Mutations at the interface of a minibinder with LAMTOR5

The target was late endosomal/lysosomal adaptor and MAPK and MTOR activator 5 (LAMTOR5) from Diversisporales: MFSGKNKRSVMGRQRRTLGFTQRMETAVISVLESLIKTDGVKGVLIADEHGLCLGALGKANPNCSGIIREIATHAKSLNDDSNSQQLLTIKIEANNSTILIRNDGNKTLAVFK

The starting design was a 69-residue minibinder: MFKFSSKKIRLFIELLFLYFGIKPKDDFTIIVYKDGGPSSSASEEELAKIYEAAAELMEMLERRRRRRR

Here is the predicted structure of the unmutated complex.
């Protein structure tokens, strides 16, 4: 079923590697904790290439992962250099907040300052 | 580079601000870096620190996906 994005990873079928999902989330959380300890960082979130949240800490709502991915995707289209696969970083500055989004094509990281 | 699709990005950023609890009507600036290259502003030092942490995180995730035991 290819609407798998909507079913609880239900692929949830016997993904034996899924037996490691909890460990991967823990390791991801550990690294995110390192990021959140960086000066001024209030929240961090990382999403996969489908926009699914792989982890979020602090003032980072996991439900934002799809929005984060969309921002990264649209920023790529603004860069019309025909050089696909470019790493893009988006800095969004508001009055009291900065959001940094980095997309390497496979993962999208958002840092909320 | 800001000339044609900024409205879509602005909409998504405003939605993101709602989730983050920021007043969405504030003015905001969007800067896009190609190749992750630095810009000419002093804030590039913070960005570089975050870049390095992000690269390590992404590398770690790649290795864990490959390393199955």
């Amino acid at each position: 079923m290819f609407s798998g994005k909507n079913k609880r990873s239900v692929m949830g079928r016997q993904r034996r590697t899924l037996g490691f999902t909890q460990r991967m989330e823990t390791a991801v959380i550990s690294v995110l904790e390192s990021l959140i300890k960086t000066d001024g960082v209030k929240g961090v979130l990382i999403a996969d290439e489908h926009g699914l949240c792989l982890g979020a800490l602090g003032k980072a709502n996991p439900n934002c992962s799809g929005i984060i991915r969309e921002i990264a995707t649209h920023a790529k289209s603004l860069n019309d250099d025909s050089n696909s696969q470019q790493l893009l970083t988006i800095k969004i500055e508001a009055n009291n907040s900065t959001i940094l989004i980095r997309n390497d094509g496979n993962k999208t990281l958002a840092v909320f300052k | 580079m800001f000339k044609f699709s900024s409205k879509k990005i602005r909409l998504f950023i405003e939605l993101l601000f709602l989730y983050f609890g920021i007043k969405p009507k504030d003015d905001f600036t969007i800067i896009v870096y190609k190749d992750g290259g630095p810009s000419s502003s002093a804030s590039e030092e913070e960005l570089a620190k975050i870049y390095e942490a992000a690269a390590e995180l992404m590398e770690m995730l790649e290795r864990r996906r490959r390393r199955r035991r």

The site had three parts. The binder's first helix lay against a largely hydrophobic target helix bearing I67, I71, H74 and L78. Its second strand paired with the target's backbone at T89, K91 and E93, and its second helix covered target V31, L35, L100 and V111. Every binding outcome here is a prediction drawn from a computed structure; nothing was measured.

Each variant was compared with its parent, the best design up to that point. Residues belong to the binder unless assigned to the target.

(1) E44D left predicted affinity essentially unchanged. The mutation shortened an acidic loop side chain while preserving its charge, and neither form made lasting contact with the target. The starting design remained the parent.

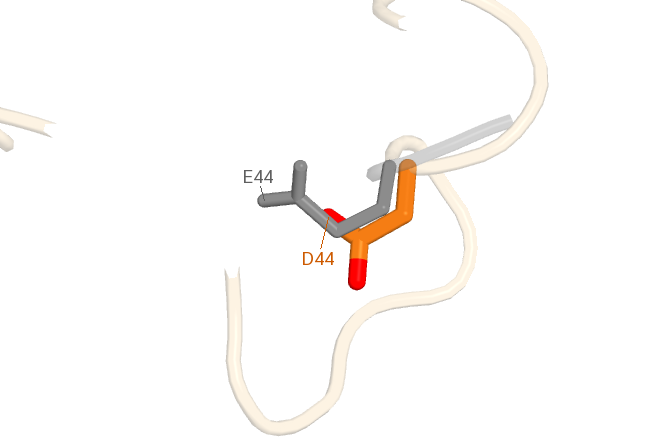
E44D, with the old side chain gray and the new one orange; target residues, blue in close-ups, are too distant to appear. Throughout, dashed lines are the polar contacts of just the one model drawn; a bond that most other predictions lack is treated as absent in the text.

(2) D27K with R69K made no appreciable difference to predicted affinity, and neither was kept. Loop residue 27 only grazed target E93, A94 and N95 whichever charge it bore, and the terminal residue had no stable partner on the target.

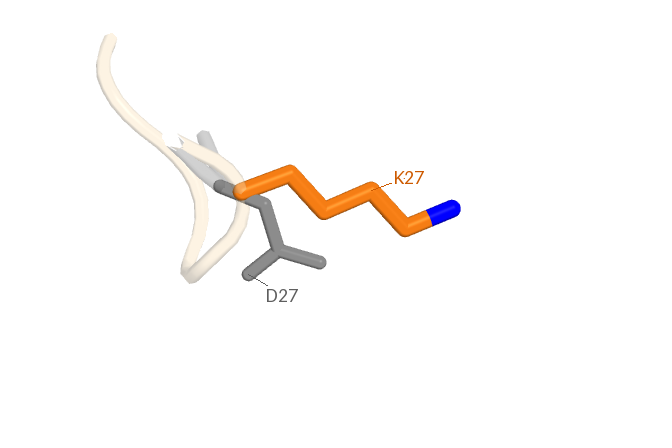
D27K, with no target residue near enough to draw.

(3) With F4I and L61I, predicted affinity held level and the parent stood. In the first strand, I4 retained target L78 and added A75. In the second helix, I61 gave up leucine's packing against target V28, I46 and K107. A gain may have offset a loss, or both may have mattered little.

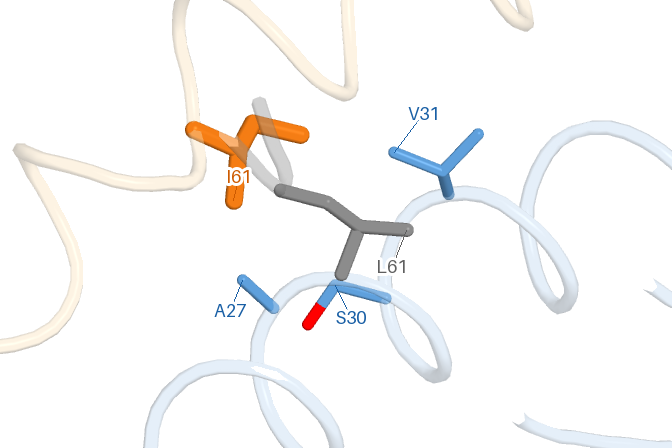
L61I beside target A27, S30 and V31, with the old binder overlaid on the new pose.

(4) Predicted affinity rose with F4L and F20Q, and both were carried forward. At the end of the first helix, F20 had rested against target K59 and F112. Glutamine hydrogen-bonded to the target backbone at K59 and N61 while packing against A60, C64 and F112. L4 lost contact with target L78, and E46 its salt bridge to target K113. An amide plausibly suited the target loop's backbone better than a ring unable to form those bonds, although F20Q was not tested alone.

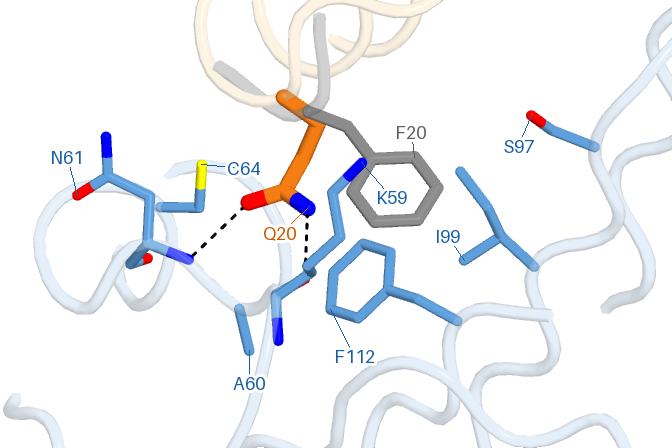
F20Q among target K59, A60, N61, C64 and F112.

(5) F12Y and I30L had little effect on predicted affinity and were set aside. Tyrosine occupied the same patch as phenylalanine, against target I67, E70, I71 and H74, so its hydroxyl appeared to add little. Strand residue 30 loosened its contact with target I90, while the E46 salt bridge returned.

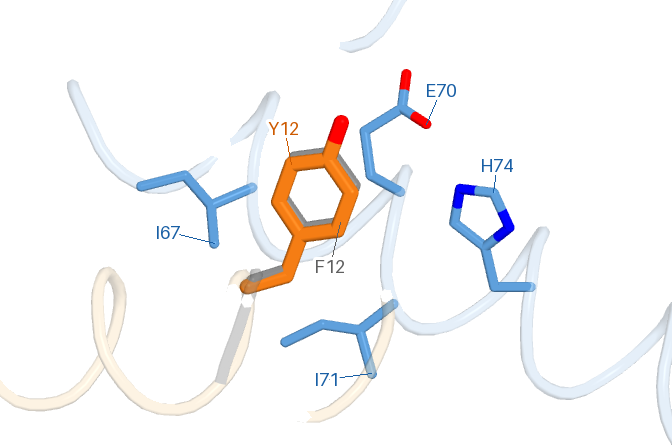
F12Y against target I67, E70, I71 and H74.

(6) The variant carrying I9A and M58R roughly matched the parent in predicted affinity and was not adopted. Alanine surrendered most of the packing of I9 against target H74, A75 and L78. R58 exchanged contacts with target I46 and K107 for a salt bridge to target E49, but lay near the like charge of that same lysine. The binder shifted and L4 met target A75 and L78, perhaps compensating.

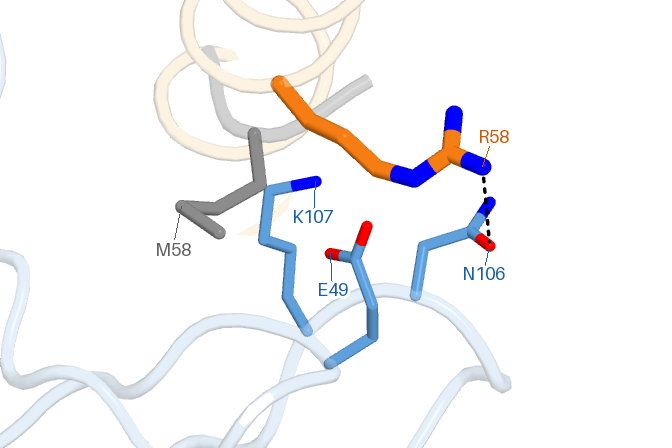
M58R near target E49, N106 and K107, with the old binder overlaid on the new pose.

(7) S6D raised predicted affinity sharply and entered the parent. Direct contacts did not explain this: the loop serine had only brushed target L78, and aspartate only brushed target H74 and L78. Elsewhere, G36 gained a backbone hydrogen bond to target T89 and E46 recovered its bridge to target K113, so the effect may have been indirect.

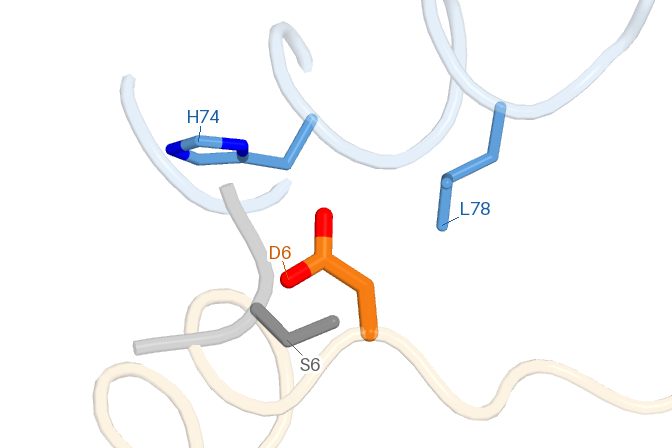
S6D beside target H74 and L78.

(8) Predicted affinity fell steeply with A54S, which was discarded. Alanine had lightly touched target L35 and L109, whereas serine made no persistent contact, and the bond from G36 to target T89 disappeared. A hydroxyl may have been costly beside this hydrophobic surface, or may have destabilised the second helix.

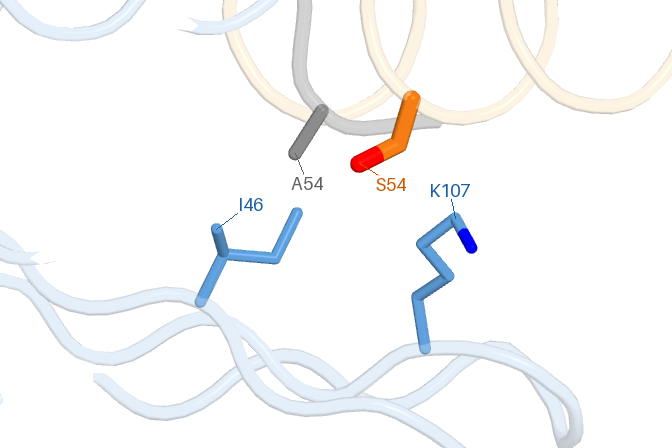
A54S near target I46 and K107, with the old binder overlaid on the new pose.

(9) E46A caused a large fall in predicted affinity and was not kept. Glutamate had both packed against target K113 and paired with its charge; alanine did neither, and the binder shifted. E46 probably helped position the start of the second helix, though the bridge alone had come and gone earlier without a matching effect.

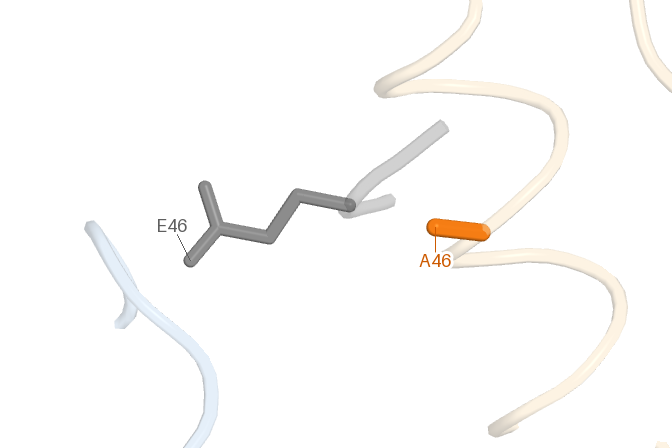
E46A, with the old binder overlaid on the new pose and no target residue within drawing range.

(10) I31W and L47I together lowered predicted affinity, leaving the parent in place. W31 preserved the backbone pairing with target K91, but its side chain moved from that lysine to hydrogen-bond with target E93. Residue 47 left target K91 and T98 for L35, T38 and V111. The binder shifted, suggesting that the bulkier ring, the altered branching or both disturbed its fit.

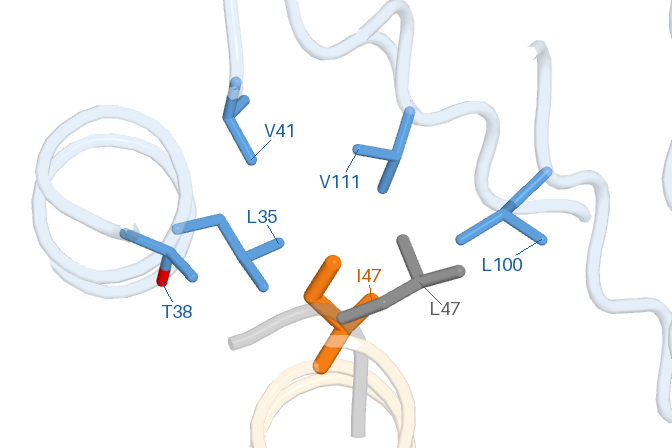
L47I among target L35, T38, V41, L100 and V111, with the old binder overlaid on the new pose.

(11) With I31T and Y33F, predicted affinity fell sharply, and both were dropped. The strand kept its backbone bonds to target K91 and T89. However, T31 no longer packed against target K91, which F33 now touched, and E44 lost a salt bridge it had by then formed with that lysine. Backbone pairing thus seemed insufficient without suitable side chains.

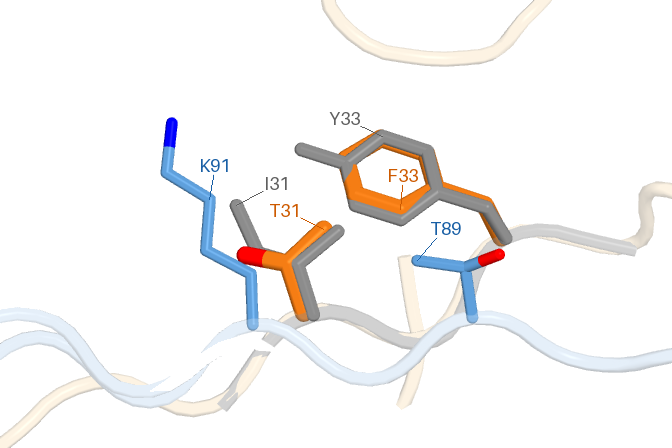
I31T and Y33F opposite target T89 and K91.

(12) Y51M with M58L reduced predicted affinity and was rejected. M51 kept tyrosine's contacts with target T89 and R102 and added L100. The shorter L58 retained target R102, D104 and K107 but no longer reached L109. Losing either the aromatic ring or methionine's reach could have been responsible.

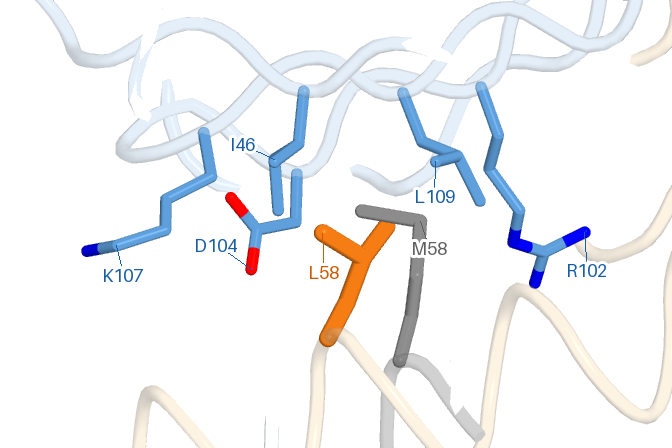
M58L among target I46, R102, D104, K107 and L109.

(13) F12R and R68A produced a rise in predicted affinity, and this variant became the parent. R12 relinquished the ring's contacts with target I67 and H74, stayed against target E70 and I71, and formed a salt bridge with that glutamate. Residue 68 touched target F20 before and after. Charge pairing was the likelier explanation, but the mutations were not separated.

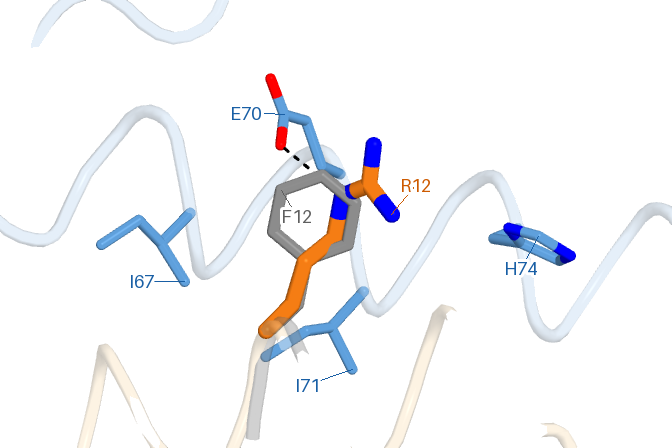
F12R beside target I67, E70, I71 and H74.

(14) R12N and A55W sent predicted affinity far below the parent's and were abandoned. The short, neutral asparagine kept only target I71, losing the bridge to target E70. Where A55 had touched target R102, tryptophan spread across target L87, D104, K107, T108 and L109. Its broader contact either failed to repay the lost bridge or was itself disruptive.

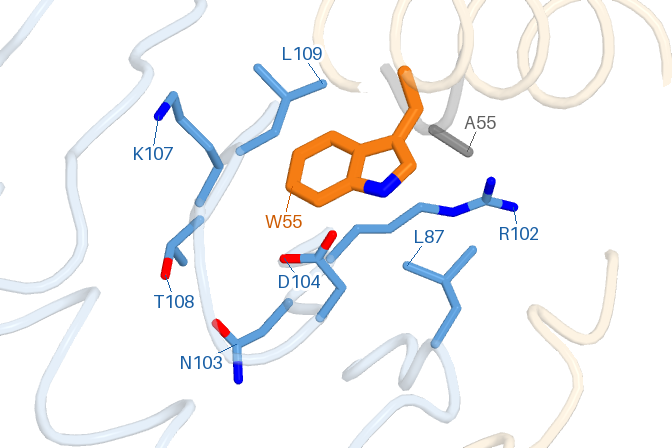
A55W among target L87, R102, D104, K107 and L109, with the old binder overlaid on the new pose.

(15) P38E combined with L47I brought a steep fall in predicted affinity, so neither was retained. The loop proline had rested on target L100, whereas glutamate found no steady partner. I47 lost target K91 and T98 and scarcely reached L100, and the binder shifted. Both variants containing L47I had therefore moved and fared worse, which cast suspicion on it without isolating it.

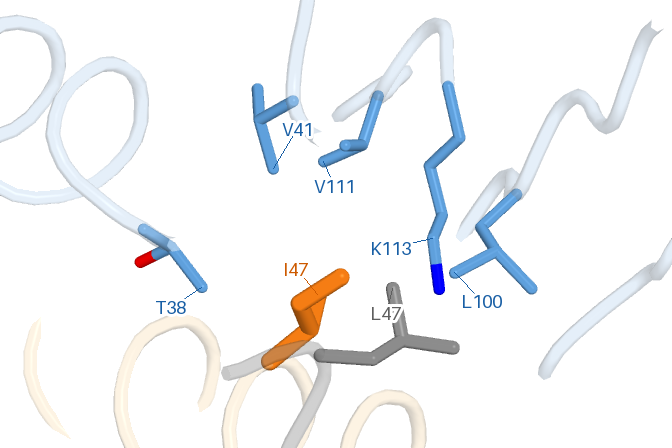
L47I near target T38, V41, L100, V111 and K113, with the old binder overlaid on the new pose.

(16) Y19K and I22V raised predicted affinity, and both were kept. K19 preserved the backbone hydrogen bond to target N61 and the packing against target C64, while trading target N63 for I67. The smaller V22 withdrew from target S97, and K34 gained a hydrogen bond to target N79. Lysine's aliphatic stem may have suited this edge of the hydrophobic patch, but these modest changes gave no clear cause.

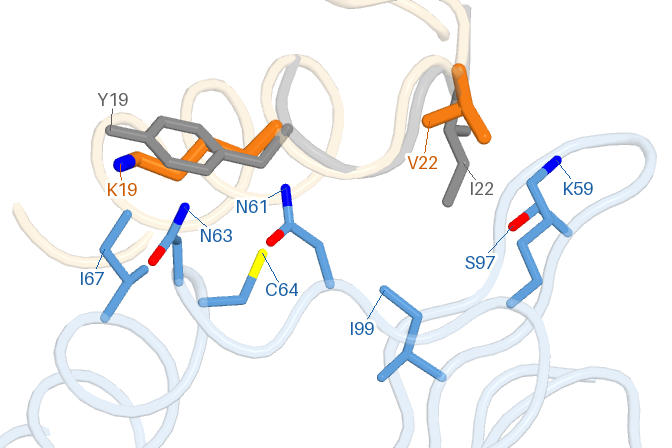
Y19K and I22V near target K59, N61, N63, C64, I67 and S97.

The best design carried F4L, S6D, F12R, Y19K, F20Q, I22V and R68A. Its interface was modelled with confidence, and its predicted affinity lay far above that of the starting design.

Final sequence: MFKLSDKKIRLRIELLFLKQGVKPKDDFTIIVYKDGGPSSSASEEELAKIYEAAAELMEMLERRRRRAR

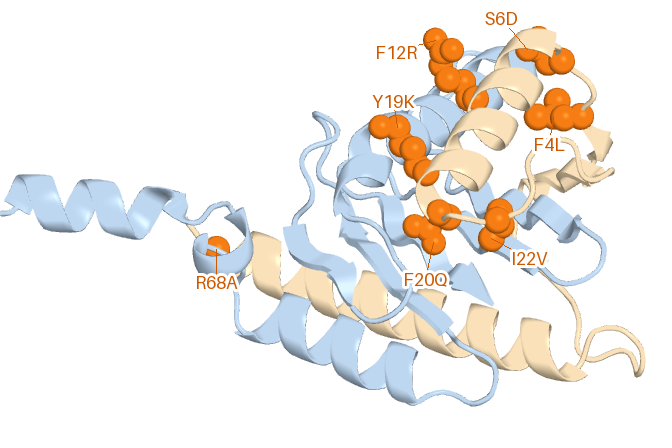
The final complex, with the target pale blue, the binder pale orange and side chains that differ from the start as orange spheres.

Against this target, the predictions favoured a first helix with a hydrophobic centre and polar margins. I13, L16 and F17 covered target I68, I71, I92 and I99. Around them, the preferred designs placed an amide at position 20 against the backbone of target K59 and N61, a long cation at 12 beside target E70, and lysine at 19, each introduced alongside another mutation. Aspartate at 6 was the only gain traced to a single change.

Elsewhere, the predictions favoured keeping the strand pairing through T29, I31 and Y33, with isoleucine against target K91, along with glutamate at 46 for target K113 and a small nonpolar residue at 54. Trimming E46 to alanine and making A54 polar were the clearest changes to avoid. On the weaker evidence of paired mutations, they also favoured retaining P38 and L47 against target L100, Y51 against target T89 and R102, and the long, flexible M58 against target L109, while avoiding tryptophan at 31 or 55.